# Reshaping a Two-Helix Minibinder Against an OmpR/PhoB-Type Domain

The target is an OmpR/PhoB-type domain-containing protein from Streptomyces.

Target sequence: MPLVDLSEAAPRAVRTAGADEVVTYPVSAVLSLHRERTVTLLRTLRSQHVLPALSHRWGSEKAYGALLHAPGAPLTVLDVPGPRWVVGLEQRVRALSNISAVMVLAPEGTDSVALLRAGAVNVVPRDTPPKELAGRIVAERRWLDARPARRRTARAAPGHRSPRLRQASQLTLMDIICSAARPWCCHELCLLLGTAAEPMNRRALRARVARLDERLAADGLSVDCATQWGRTAFLGLTASREENRPQRGRSRKGCS

Starting binder, the first parent sequence: SKNKDLIELAKNFGNFLKRFIEEFSKAKSSSSGFTEEIVEDYLEILEHQTERDKEAAKYIAENE

Folding the sequences together gives this model.
Amino acid sequence: MPLVDLSEAAPRAVRTAGADEVVTYPVSAVLSLHRERTVTLLRTLRSQHVLPALSHRWGSEKAYGALLHAPGAPLTVLDVPGPRWVVGLEQRVRALSNISAVMVLAPEGTDSVALLRAGAVNVVPRDTPPKELAGRIVAERRWLDARPARRRTARAAPGHRSPRLRQASQLTLMDIICSAARPWCCHELCLLLGTAAEPMNRRALRARVARLDERLAADGLSVDCATQWGRTAFLGLTASREENRPQRGRSRKGCS
Amino acid sequence: SKNKDLIELAKNFGNFLKRFIEEFSKAKSSSSGFTEEIVEDYLEILEHQTERDKEAAKYIAENE
């Protein structure tokens, strides 16, 4: 059996030039706001040869880790099963779009233009016929594959070691903060790391960041953040400057 | 069934255009926030969705 037969084992993804025998999935993940209807979606995607690499609930850090380490630009199908899940959807799309291209499967009455402005690459009605859904997925995959691969933005300052984090939750949080297309606002991280029902508590997020910051200090690093007007933005990693702080008025950076 | 699938695609694109015109008209009526940058953002969205619908139509035609 040939390991490189894209017509049998792989979805209809664009073949990677020069990579030889790399199998890619057109859909990197299905994330659902309510899992009961995901089985039907997965059967539809399977029938159209666009089966995702993984399927998880919103908030799954395993899914986020997989998206951040995907070879090439990830595409996530966000499964919105009904109108009750439309509240706050624009903000969820904005948050998720920071780590993956997002195609939204939206119920009737969804403001598709608002979601596109929030950063979705496509918004598709839930009752879309299977072949049309597959066509839209393939179109988005081709577009993503025609672009240079995105890179994680975070890098330790020159002369610093790579962080030695042992806990998966700390590695995932670091990767989320460091791999974003743009800086995270605190609310976006709370939405991403919370559940479909509610965002993570801001205090809980700050505690997670503080623990990450403590572990990074052993490697001369800290979470780079700025707080203005009560709003915190997370900018990646930076070199720790804590050991030389005799002067007041230097910087308010290093928050958590 | 190819014709049926293409008709449904056209209906969904028409529904998108209707919503797009409504939202663009609302933004235009809000003169205090209607800038060239916002207009370009809307036009980019329209262009993107039009191109993707064309590619989806090709897919449907090729996979009947």
């Amino acid at each position: 059996m040939p390991l490189v037969d894209l017509s049998e084992a792989a979805p209809r993804a664009v073949r990677t030039a020069g990579a030889d025998e790399v199998v890619t999935y057109p859909v990197s993940a299905v994330l659902s706001l309510h899992r009961e209807r995901t089985v039907t979606l997965l059967r539809t995607l399977r029938s159209q040869h666009v089966l995702p690499a993984l399927s998880h609930r919103w908030g799954s850090e395993k899914a986020y880790g997989a998206l951040l380490h995907a070879p090439g630009a990830p595409l996530t199908v966000l499964d919105v099963p009904g109108p009750r899940w439309v509240v706050g959807l624009e903000q969820r799309v904005r948050a998720l779009s920071n780590i993956s291209a997002v195609m939204v499967l939206a119920p009737e009455g969804t403001d598709s233009v608002a979601l596109l402005r929030a950063g979705a690459v496509n918004v598709v009605p839930r009752d879309t016929p299977p072949k049309e859904l597959a066509g839209r997925i393939v179109a988005e995959r081709r577009w993503l594959d025609a672009r240079p691969a995105r890179r994680r933005t975070a890098r330790a300052a020159p002369g610093h070691r790579s962080p030695r984090l042992r806990q998966a939750s700390q590695l995932t949080l670091m990767d989320i903060i460091c791999s974003a297309a743009r800086p995270w606002c605190c609310h976006e991280l709370c939405l991403l790391l919370g559940t479909a029902a509610e965002p993570m508590n801001r205090r809980a997020l700050r505690a997670r960041v503080a623990r990450l910051d403590e572990r990074l200090a052993a490697d001369g690093l800290s979470v780079d953040c700025a707080t203005q007007w009560g709003r915190t933005a997370f900018l990646g990693l930076t070199a720790s400057r804590e050991e030389n702080r005799p002067q007041r008025g230097r910087s308010r950076k290093g928050c958590s | 069934s190819k014709n049926k699938d293409l008709i449904e695609l056209a209906k969904n694109f028409g529904n998108f255009l209707k919503r797009f015109i409504e939202e663009f008209s609302k933004a235009k009526s809000s003169s205090s926030g209607f800038t060239e940058e916002i207009v370009e953002d809307y036009l980019e969205i329209l262009e993107h969705q039009t191109e993707r619908d064309k590619e989806a139509a090709k897919y449907i035609a090729e996979n009947e």

Nobody has measured binding for any design here; the structures and the outcomes alike are computed by a predictive model.

## 1. Asparagine 12 to histidine

Asn12 sits on the binder's helix 1, where it hydrogen-bonds to the target's Glu132. Is the variant with histidine 12 predicted to be the better binder?

Yes, it is predicted better. His12 keeps the hydrogen bond to Glu132 and also reaches the target's Pro125 and Thr128. Elsewhere, binder Arg19 loses a hydrogen bond to the backbone of Thr110, and Arg52 loses its salt bridge with Glu140. The likely reason for the gain is size: the histidine ring covers more of the target while staying polar enough to serve Glu132. His12 joins the parent sequence.

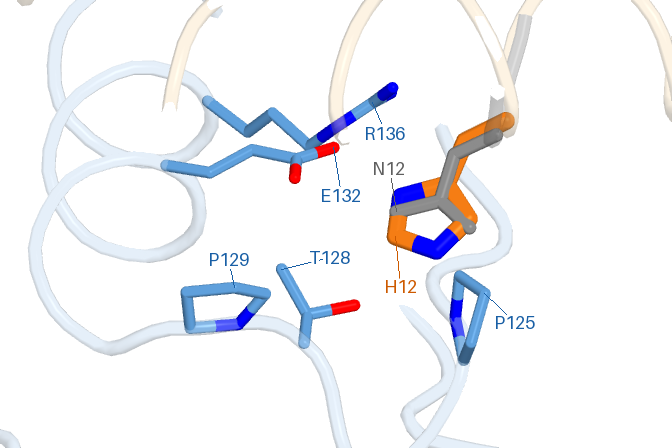
Asparagine 12 to histidine, with the old side chain in gray, the new one in orange and target residues, among them Pro125, Thr128 and Glu132, in blue. In every panel, a dashed line is a polar contact in that particular model; a bond that most other predictions lack is treated as absent in the text.

## 2. Glutamate 8 to methionine

Glu8, near the start of helix 1, lies against the target's Pro129. Should its substitution by methionine be considered a gain-of-binding variant?

No, it is predicted to lose binding, and by a large margin. Met8 still touches Pro129, so the local contact survives. Further away, binder His48 loses its hydrogen bond to Glu140 and its contact with Trp143, while Arg52 regains a salt bridge with Glu140. The substitution removes a negative charge, which may matter, but the contacts don't explain so large a drop. Glu8 stays.

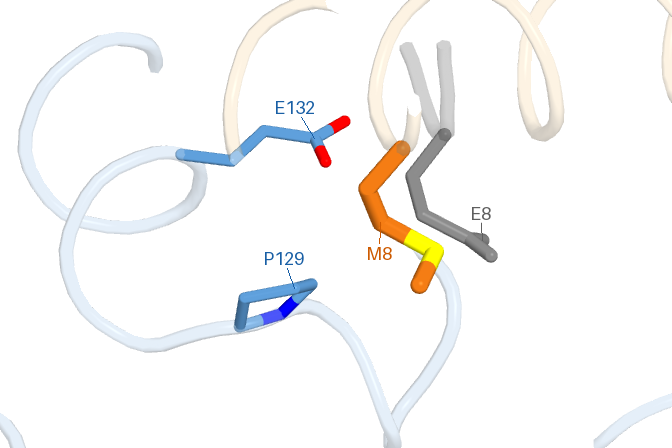
Glutamate 8 to methionine, near target residues Pro129 and Glu132.

## 3. Isoleucine 45 to phenylalanine, alanine 56 to threonine, tyrosine 59 to glutamate

All three positions are on helix 2. Ile45 rests on the target's Leu116 and Arg117, Ala56 on Gly135 and Arg136, and Tyr59 on Lys131, Ala134, Gly135 and Val138. If we swap in all three substitutions, does the binder hold onto the target any differently?

Yes, it is predicted to lose hold, and badly. The model finds no reliable placement for the variant, so there are no new contacts to read. Replacing aromatic Tyr59 with a charged side chain beside Ala134 and Val138 is a plausible cause, but the three changes came together and none can be singled out. The parent sequence is unchanged.

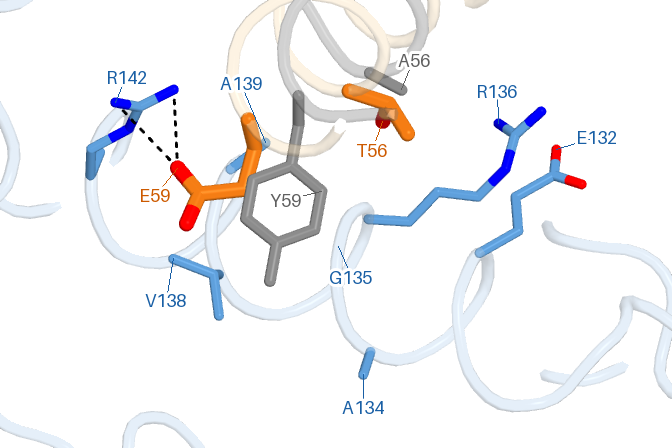
Tyrosine 59 to glutamate and alanine 56 to threonine, near target residues including Gly135, Arg136 and Val138.

## 4. Aspartate 41 to glutamate

Asp41, on helix 2, forms a salt bridge with the target's Arg117. How should the glutamate variant be ranked against the parent sequence?

It is predicted to rank level. Glu41 keeps the salt bridge, and its longer side chain also lies along Arg117. The likely reason for the tie is that both residues carry the same negative charge. With no predicted advantage, the substitution isn't carried forward.

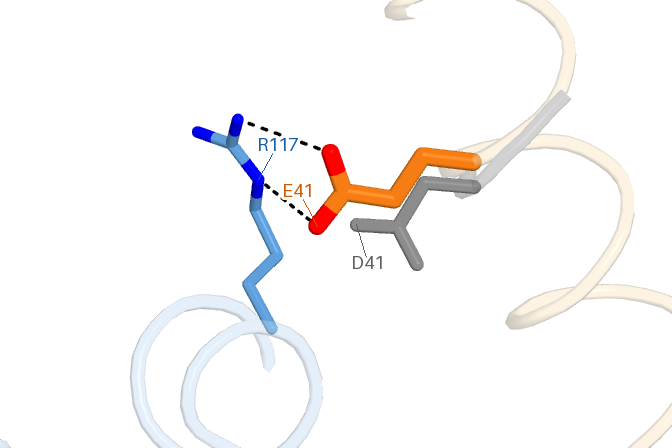
Aspartate 41 to glutamate, beside the target's Arg117.

## 5. Glutamate 47 to isoleucine

Glu47, on helix 2, has no steady contact with the target. Imagine a version of this binder that differs from the parent sequence only by isoleucine here. How would its affinity compare?

Its predicted affinity is lower. Ile47 doesn't touch the target either. Around it, binder Asp5 gains a contact with Lys131 and Arg52 a salt bridge with Glu140, while His48 loses its hydrogen bond to Glu140 and its contact with Trp143. An oily side chain with no target surface to cover probably earns little, though that alone doesn't account for the loss. Glu47 stays.

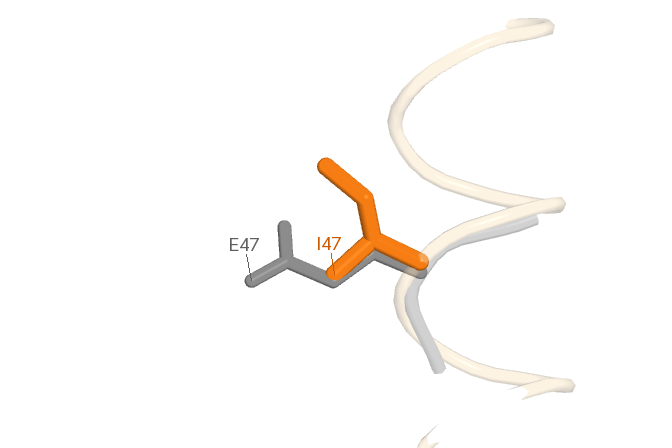
Glutamate 47 to isoleucine, with no target residue close enough to be drawn.

## 6. Phenylalanine 16 to valine

Phe16, on helix 1, presses against the target's Val113 and Leu116. Would the valine variant bind better or worse than the parent sequence?

Much worse, the model predicts. Val16 only grazes Val113, and the whole binder shifts its pose. Glu8 loses Pro129, Leu9 loses Glu132 and His12 loses Pro125; new salt bridges from Arg52 to Glu140 and from Glu62 to Arg142 don't make up for this. Valine is probably too small to fill the space that the phenylalanine ring occupies. Phe16 stays.

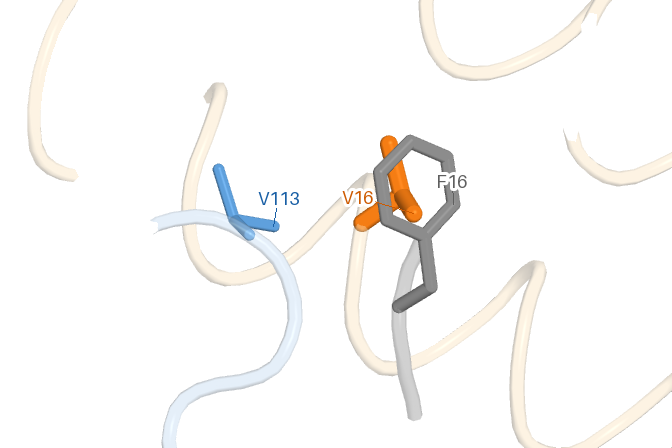
Phenylalanine 16 to valine, with the old binder laid onto the new pose, near the target's Val113.

## 7. Glutamate 8 to glutamine, histidine 12 to asparagine, glutamate 22 to lysine

These three positions are on helix 1. Glu8 lies against the target's Pro129, His12 touches Pro125 and Thr128 and hydrogen-bonds to Glu132, and Glu22 has no steady contact. Is the triple variant predicted to be the better binder?

No, it is predicted far worse. Gln8 still meets Pro129, but Asn12 keeps only the hydrogen bond to Glu132, and Lys22 touches nothing steadily. His48 again loses Glu140 and Trp143. The return to Asn12 undoes the gain of the first trial, so some loss is expected from that alone. Gln8, like Met8, also lacks glutamate's charge, but this trial can't divide the blame. The parent sequence stands.

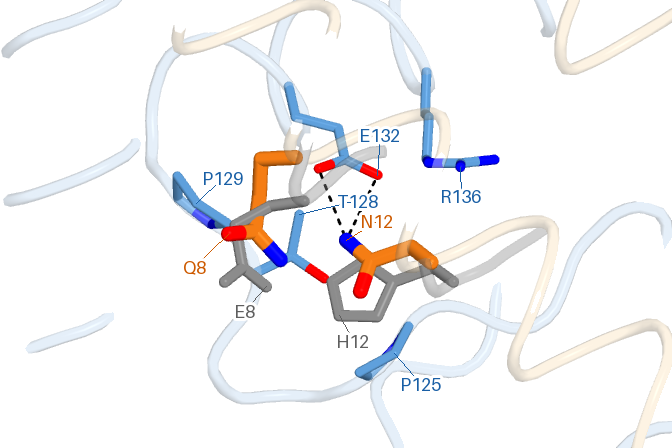
Histidine 12 to asparagine and glutamate 8 to glutamine, near target residues including Pro125, Thr128, Pro129 and Glu132.

## 8. Aspartate 41 to glutamate, arginine 52 to lysine, isoleucine 60 to glutamine

On helix 2, Asp41 pairs with the target's Arg117, Arg52 lies against Ala139, Glu140 and Trp143, and Ile60 rests on Lys131 and Glu132. Should this combination be considered a gain-of-binding variant?

No, a large loss of binding is predicted, with no trustworthy pose to inspect. Glu41 was neutral when tried alone, so suspicion falls on Lys52, Gln60 or the combination. Gln60 gives up an oily side chain for a polar one, which is a possible cause but not an isolated one. None of the three is kept.

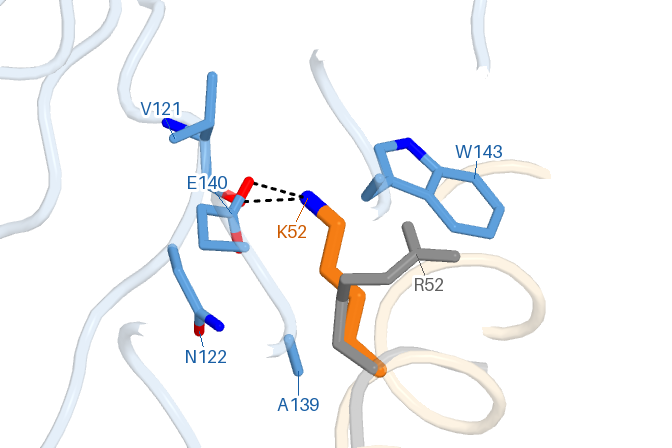
Arginine 52 to lysine, near target residues including Ala139, Glu140 and Trp143.

## 9. Phenylalanine 20 to glycine

Phe20, on helix 1, just brushes the target's Val113. If we swap in glycine, does the binder hold onto the target any differently?

Yes, it is predicted to lose hold by a wide margin, and the model can't place the variant dependably. The old contact was slight, so lost contact alone seems a thin explanation. Glycine removes the entire side chain and tends to loosen helices, so the binder's own shape may suffer. Phe20 stays.

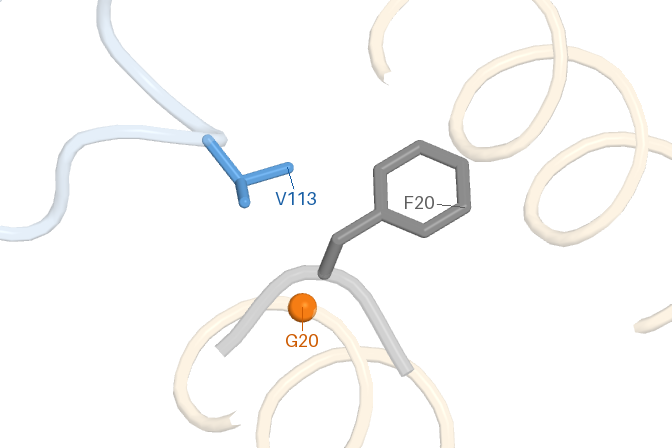
Phenylalanine 20 to glycine, near the target's Val113.

## 10. Leucine 9 to asparagine, isoleucine 45 to valine, glutamine 49 to tryptophan, arginine 52 to threonine

Leu9, on helix 1, rests on the target's Glu132. On helix 2, Ile45 touches Leu116 and Arg117, Gln49 touches Leu116, and Arg52 covers Ala139, Glu140 and Trp143. How should the fourfold variant be ranked against the parent sequence?

Far below it, by prediction, and again without a dependable pose. Three of the four substitutions shorten a side chain that touches the target, while Trp49 adds bulk, so a poorer fit is likely. Which change matters most can't be told. The parent sequence is kept.

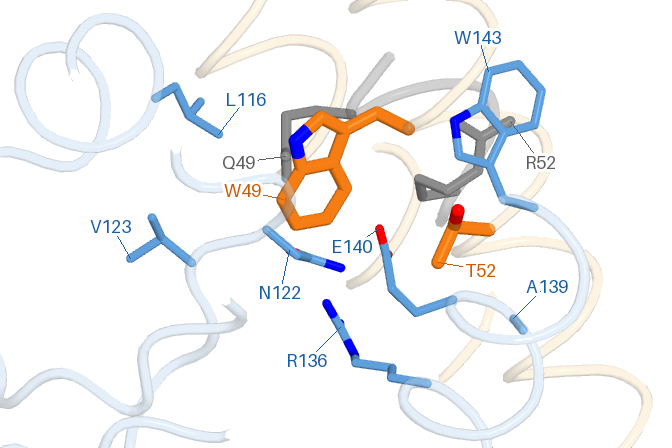
Arginine 52 to threonine and glutamine 49 to tryptophan, near target residues including Leu116, Ala139, Glu140 and Trp143.

## 11. Arginine 19 to isoleucine, aspartate 41 to glutamate, glutamate 47 to isoleucine, histidine 48 to arginine

Arg19, on helix 1, skims the target's Asp111, Ser112 and Val113. On helix 2, Asp41 pairs with Arg117, Glu47 touches nothing steadily, and His48 hydrogen-bonds to Glu140 and the backbone of Val121 while resting on Trp143. Imagine a binder that differs from the parent sequence by these four substitutions. How would its affinity compare?

Its predicted affinity is higher. Ile19 settles on Val113, Glu41 keeps its salt bridge and lies along Arg117, and Arg48 hydrogen-bonds to the backbone of Ala120. Phe20 now meets Val113 more firmly, Tyr42 gains a hydrogen bond to Arg117, and Arg52 a salt bridge with Glu140. Alone, Glu41 was neutral and Ile47 harmful, so the gain probably involves Ile19, Arg48 or the combination. All four join the parent sequence.

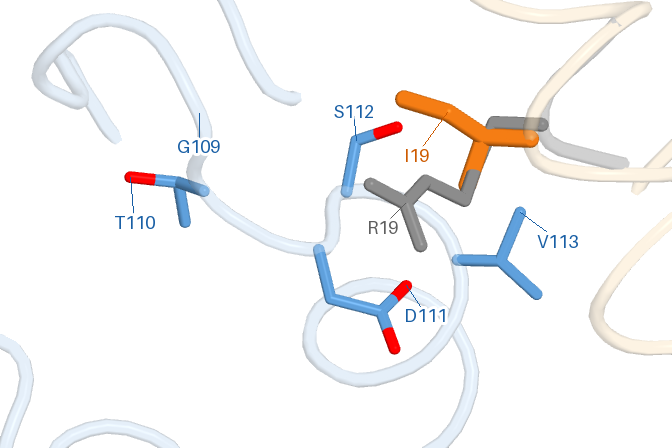
Arginine 19 to isoleucine, near target residues including Asp111, Ser112 and Val113.

## 12. Leucine 9 to asparagine, glutamate 23 to leucine, tyrosine 42 to aspartate, isoleucine 60 to tyrosine

On helix 1, Leu9 rests on the target's Glu132, and Glu23 touches Val113 and Asp111, whose like charge is close by. On helix 2, Tyr42 touches Val113 and Arg117 and hydrogen-bonds to the latter, and Ile60 lies on Lys131 and Glu132. Would this variant bind better or worse than the parent sequence?

Much worse, by prediction, and the model offers no pose to rely on. Leu23 removes a charge that sits awkwardly near Asp111, yet any benefit is swamped. Losing the broad ring of Tyr42 may contribute, but the four changes can't be separated. None is adopted.

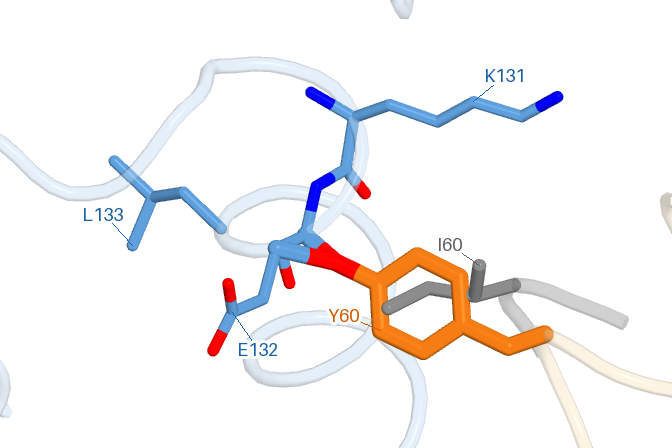
Isoleucine 60 to tyrosine, near target residues Lys131, Glu132 and Leu133.

## 13. Alanine 56 to valine

Ala56, on helix 2, sits against the target's Gly135 and Arg136. Is the valine variant predicted to be the better binder?

No, it is predicted to be comparable. Val56 keeps both contacts and adds Glu132, and Tyr59 gains Lys131, but Tyr42 loses Val113. The small increase in size is evidently tolerated, and the contacts gained and lost may roughly cancel. Ala56 stays in the parent sequence.

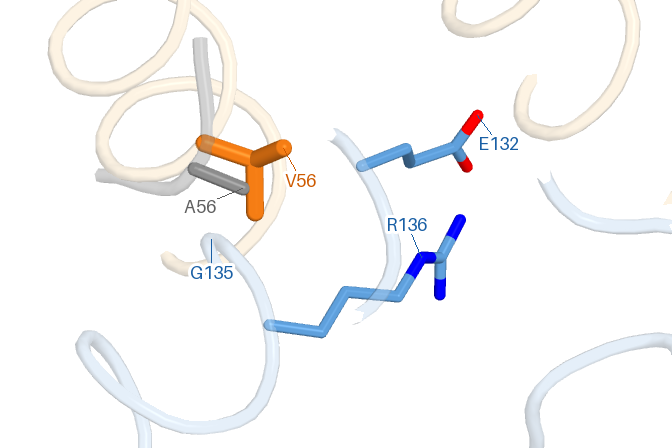
Alanine 56 to valine, near target residues Glu132, Gly135 and Arg136.

## 14. Isoleucine 19 to arginine, glutamate 41 to aspartate, tyrosine 59 to phenylalanine

Ile19 rests on the target's Val113, Glu41 pairs with and lies along Arg117, and Tyr59 touches Ala134, Gly135 and Val138. Should this triple substitution be considered a gain-of-binding variant?

No, it is predicted to lose binding. Arg19 touches Asp111 and Val113, Asp41 only skims Arg117, and Phe59 keeps all three of tyrosine's contacts. Phe16 loses Val113, and Tyr42 loses its hydrogen bond to Arg117. The shorter acid probably reaches Arg117 less well in this setting, but the loss can't be pinned on any one change. The parent sequence is unchanged.

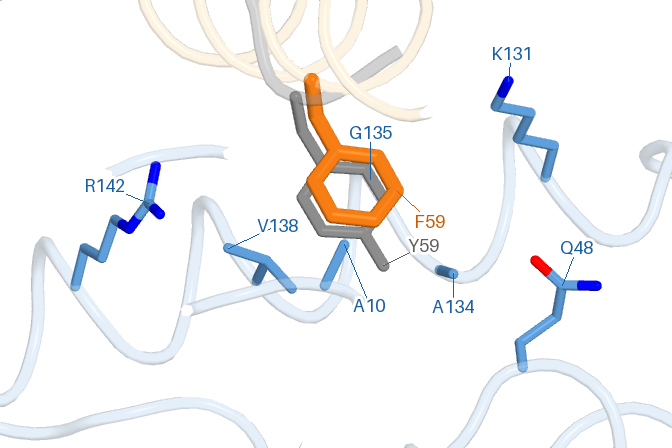
Tyrosine 59 to phenylalanine, near target residues including Ala134, Gly135 and Val138.

## 15. Arginine 52 to isoleucine, lysine 58 to glutamine, glutamate 64 to serine

Arg52, on helix 2, touches the target's Glu140 and Trp143 and forms a salt bridge with Glu140. Lys58 has no steady contact, and Glu64, in the end loop, grazes Lys131. If we swap in all three, does the binder hold onto the target any differently?

Yes, it is predicted to hold on better. Ile52 rests on Ala139, Glu140 and Trp143, while Gln58 and Ser64 change little at the interface. Arg48 gains a salt bridge with Glu140, a hydrogen bond to the backbone of Val121 and contact with Trp143; Asp53 loses its salt bridge with Arg136. Most likely, removing Arg52's charge leaves Glu140 free to pair with Arg48. All three substitutions are carried forward.

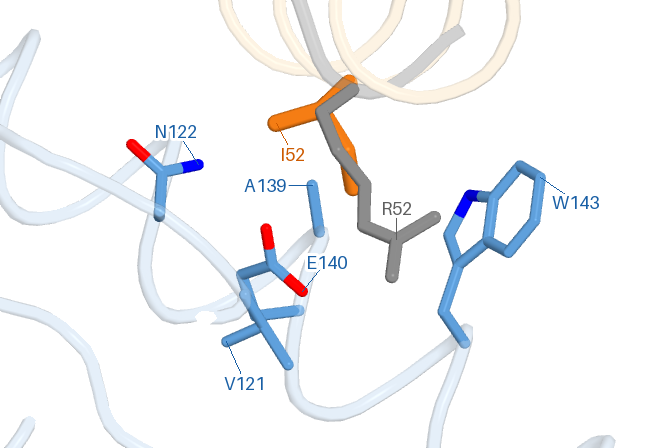
Arginine 52 to isoleucine, near target residues including Ala139, Glu140 and Trp143.

## What this target wants from a binder

The overall best is the variant from the last trial, predicted to bind far better than the starting design.

Final sequence: SKNKDLIELAKHFGNFLKIFIEEFSKAKSSSSGFTEEIVEEYLEILIRQTEIDKEAAQYIAENS

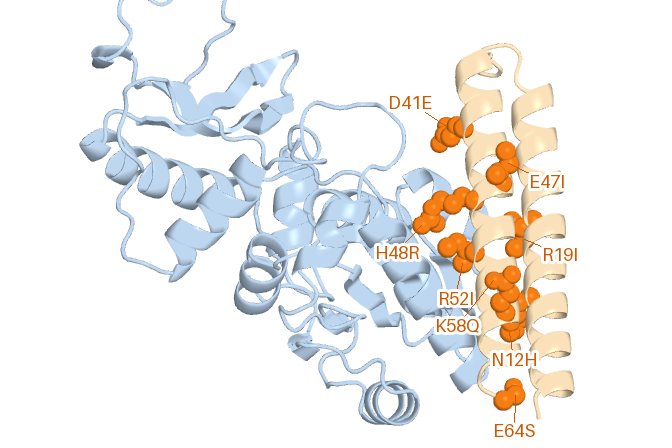
The whole final complex, with the target in pale blue, the binder in pale orange and the side chains that differ from the start as orange spheres.

On helix 1, the predictions favor large, oily side chains facing the target's Val113 and Leu116. Phe16 and Phe20 each fare badly when cut down alone, and Ile19 belongs to a winning set. Position 12 favors histidine, which joins Glu132 to Pro125 and Thr128. Position 8 favors glutamate, for reasons the contacts leave open.

On helix 2, position 41 needs an acid for Arg117, and Tyr42 supports it there. Arg48 and Ile52 appear to divide the work around Glu140 and Trp143, one supplying charge and the other oily surface, though each arrived with other changes. Position 56 accepts alanine or valine against Gly135 and Arg136.

What to avoid is shrinking the phenylalanines, removing the charge at Glu8, and placing isoleucine at 47 on its own. More caution is due at Leu9, Ile45, Tyr59 and Ile60: every substitution there came in a losing group, so keeping them is sensible, but their separate worth is untested.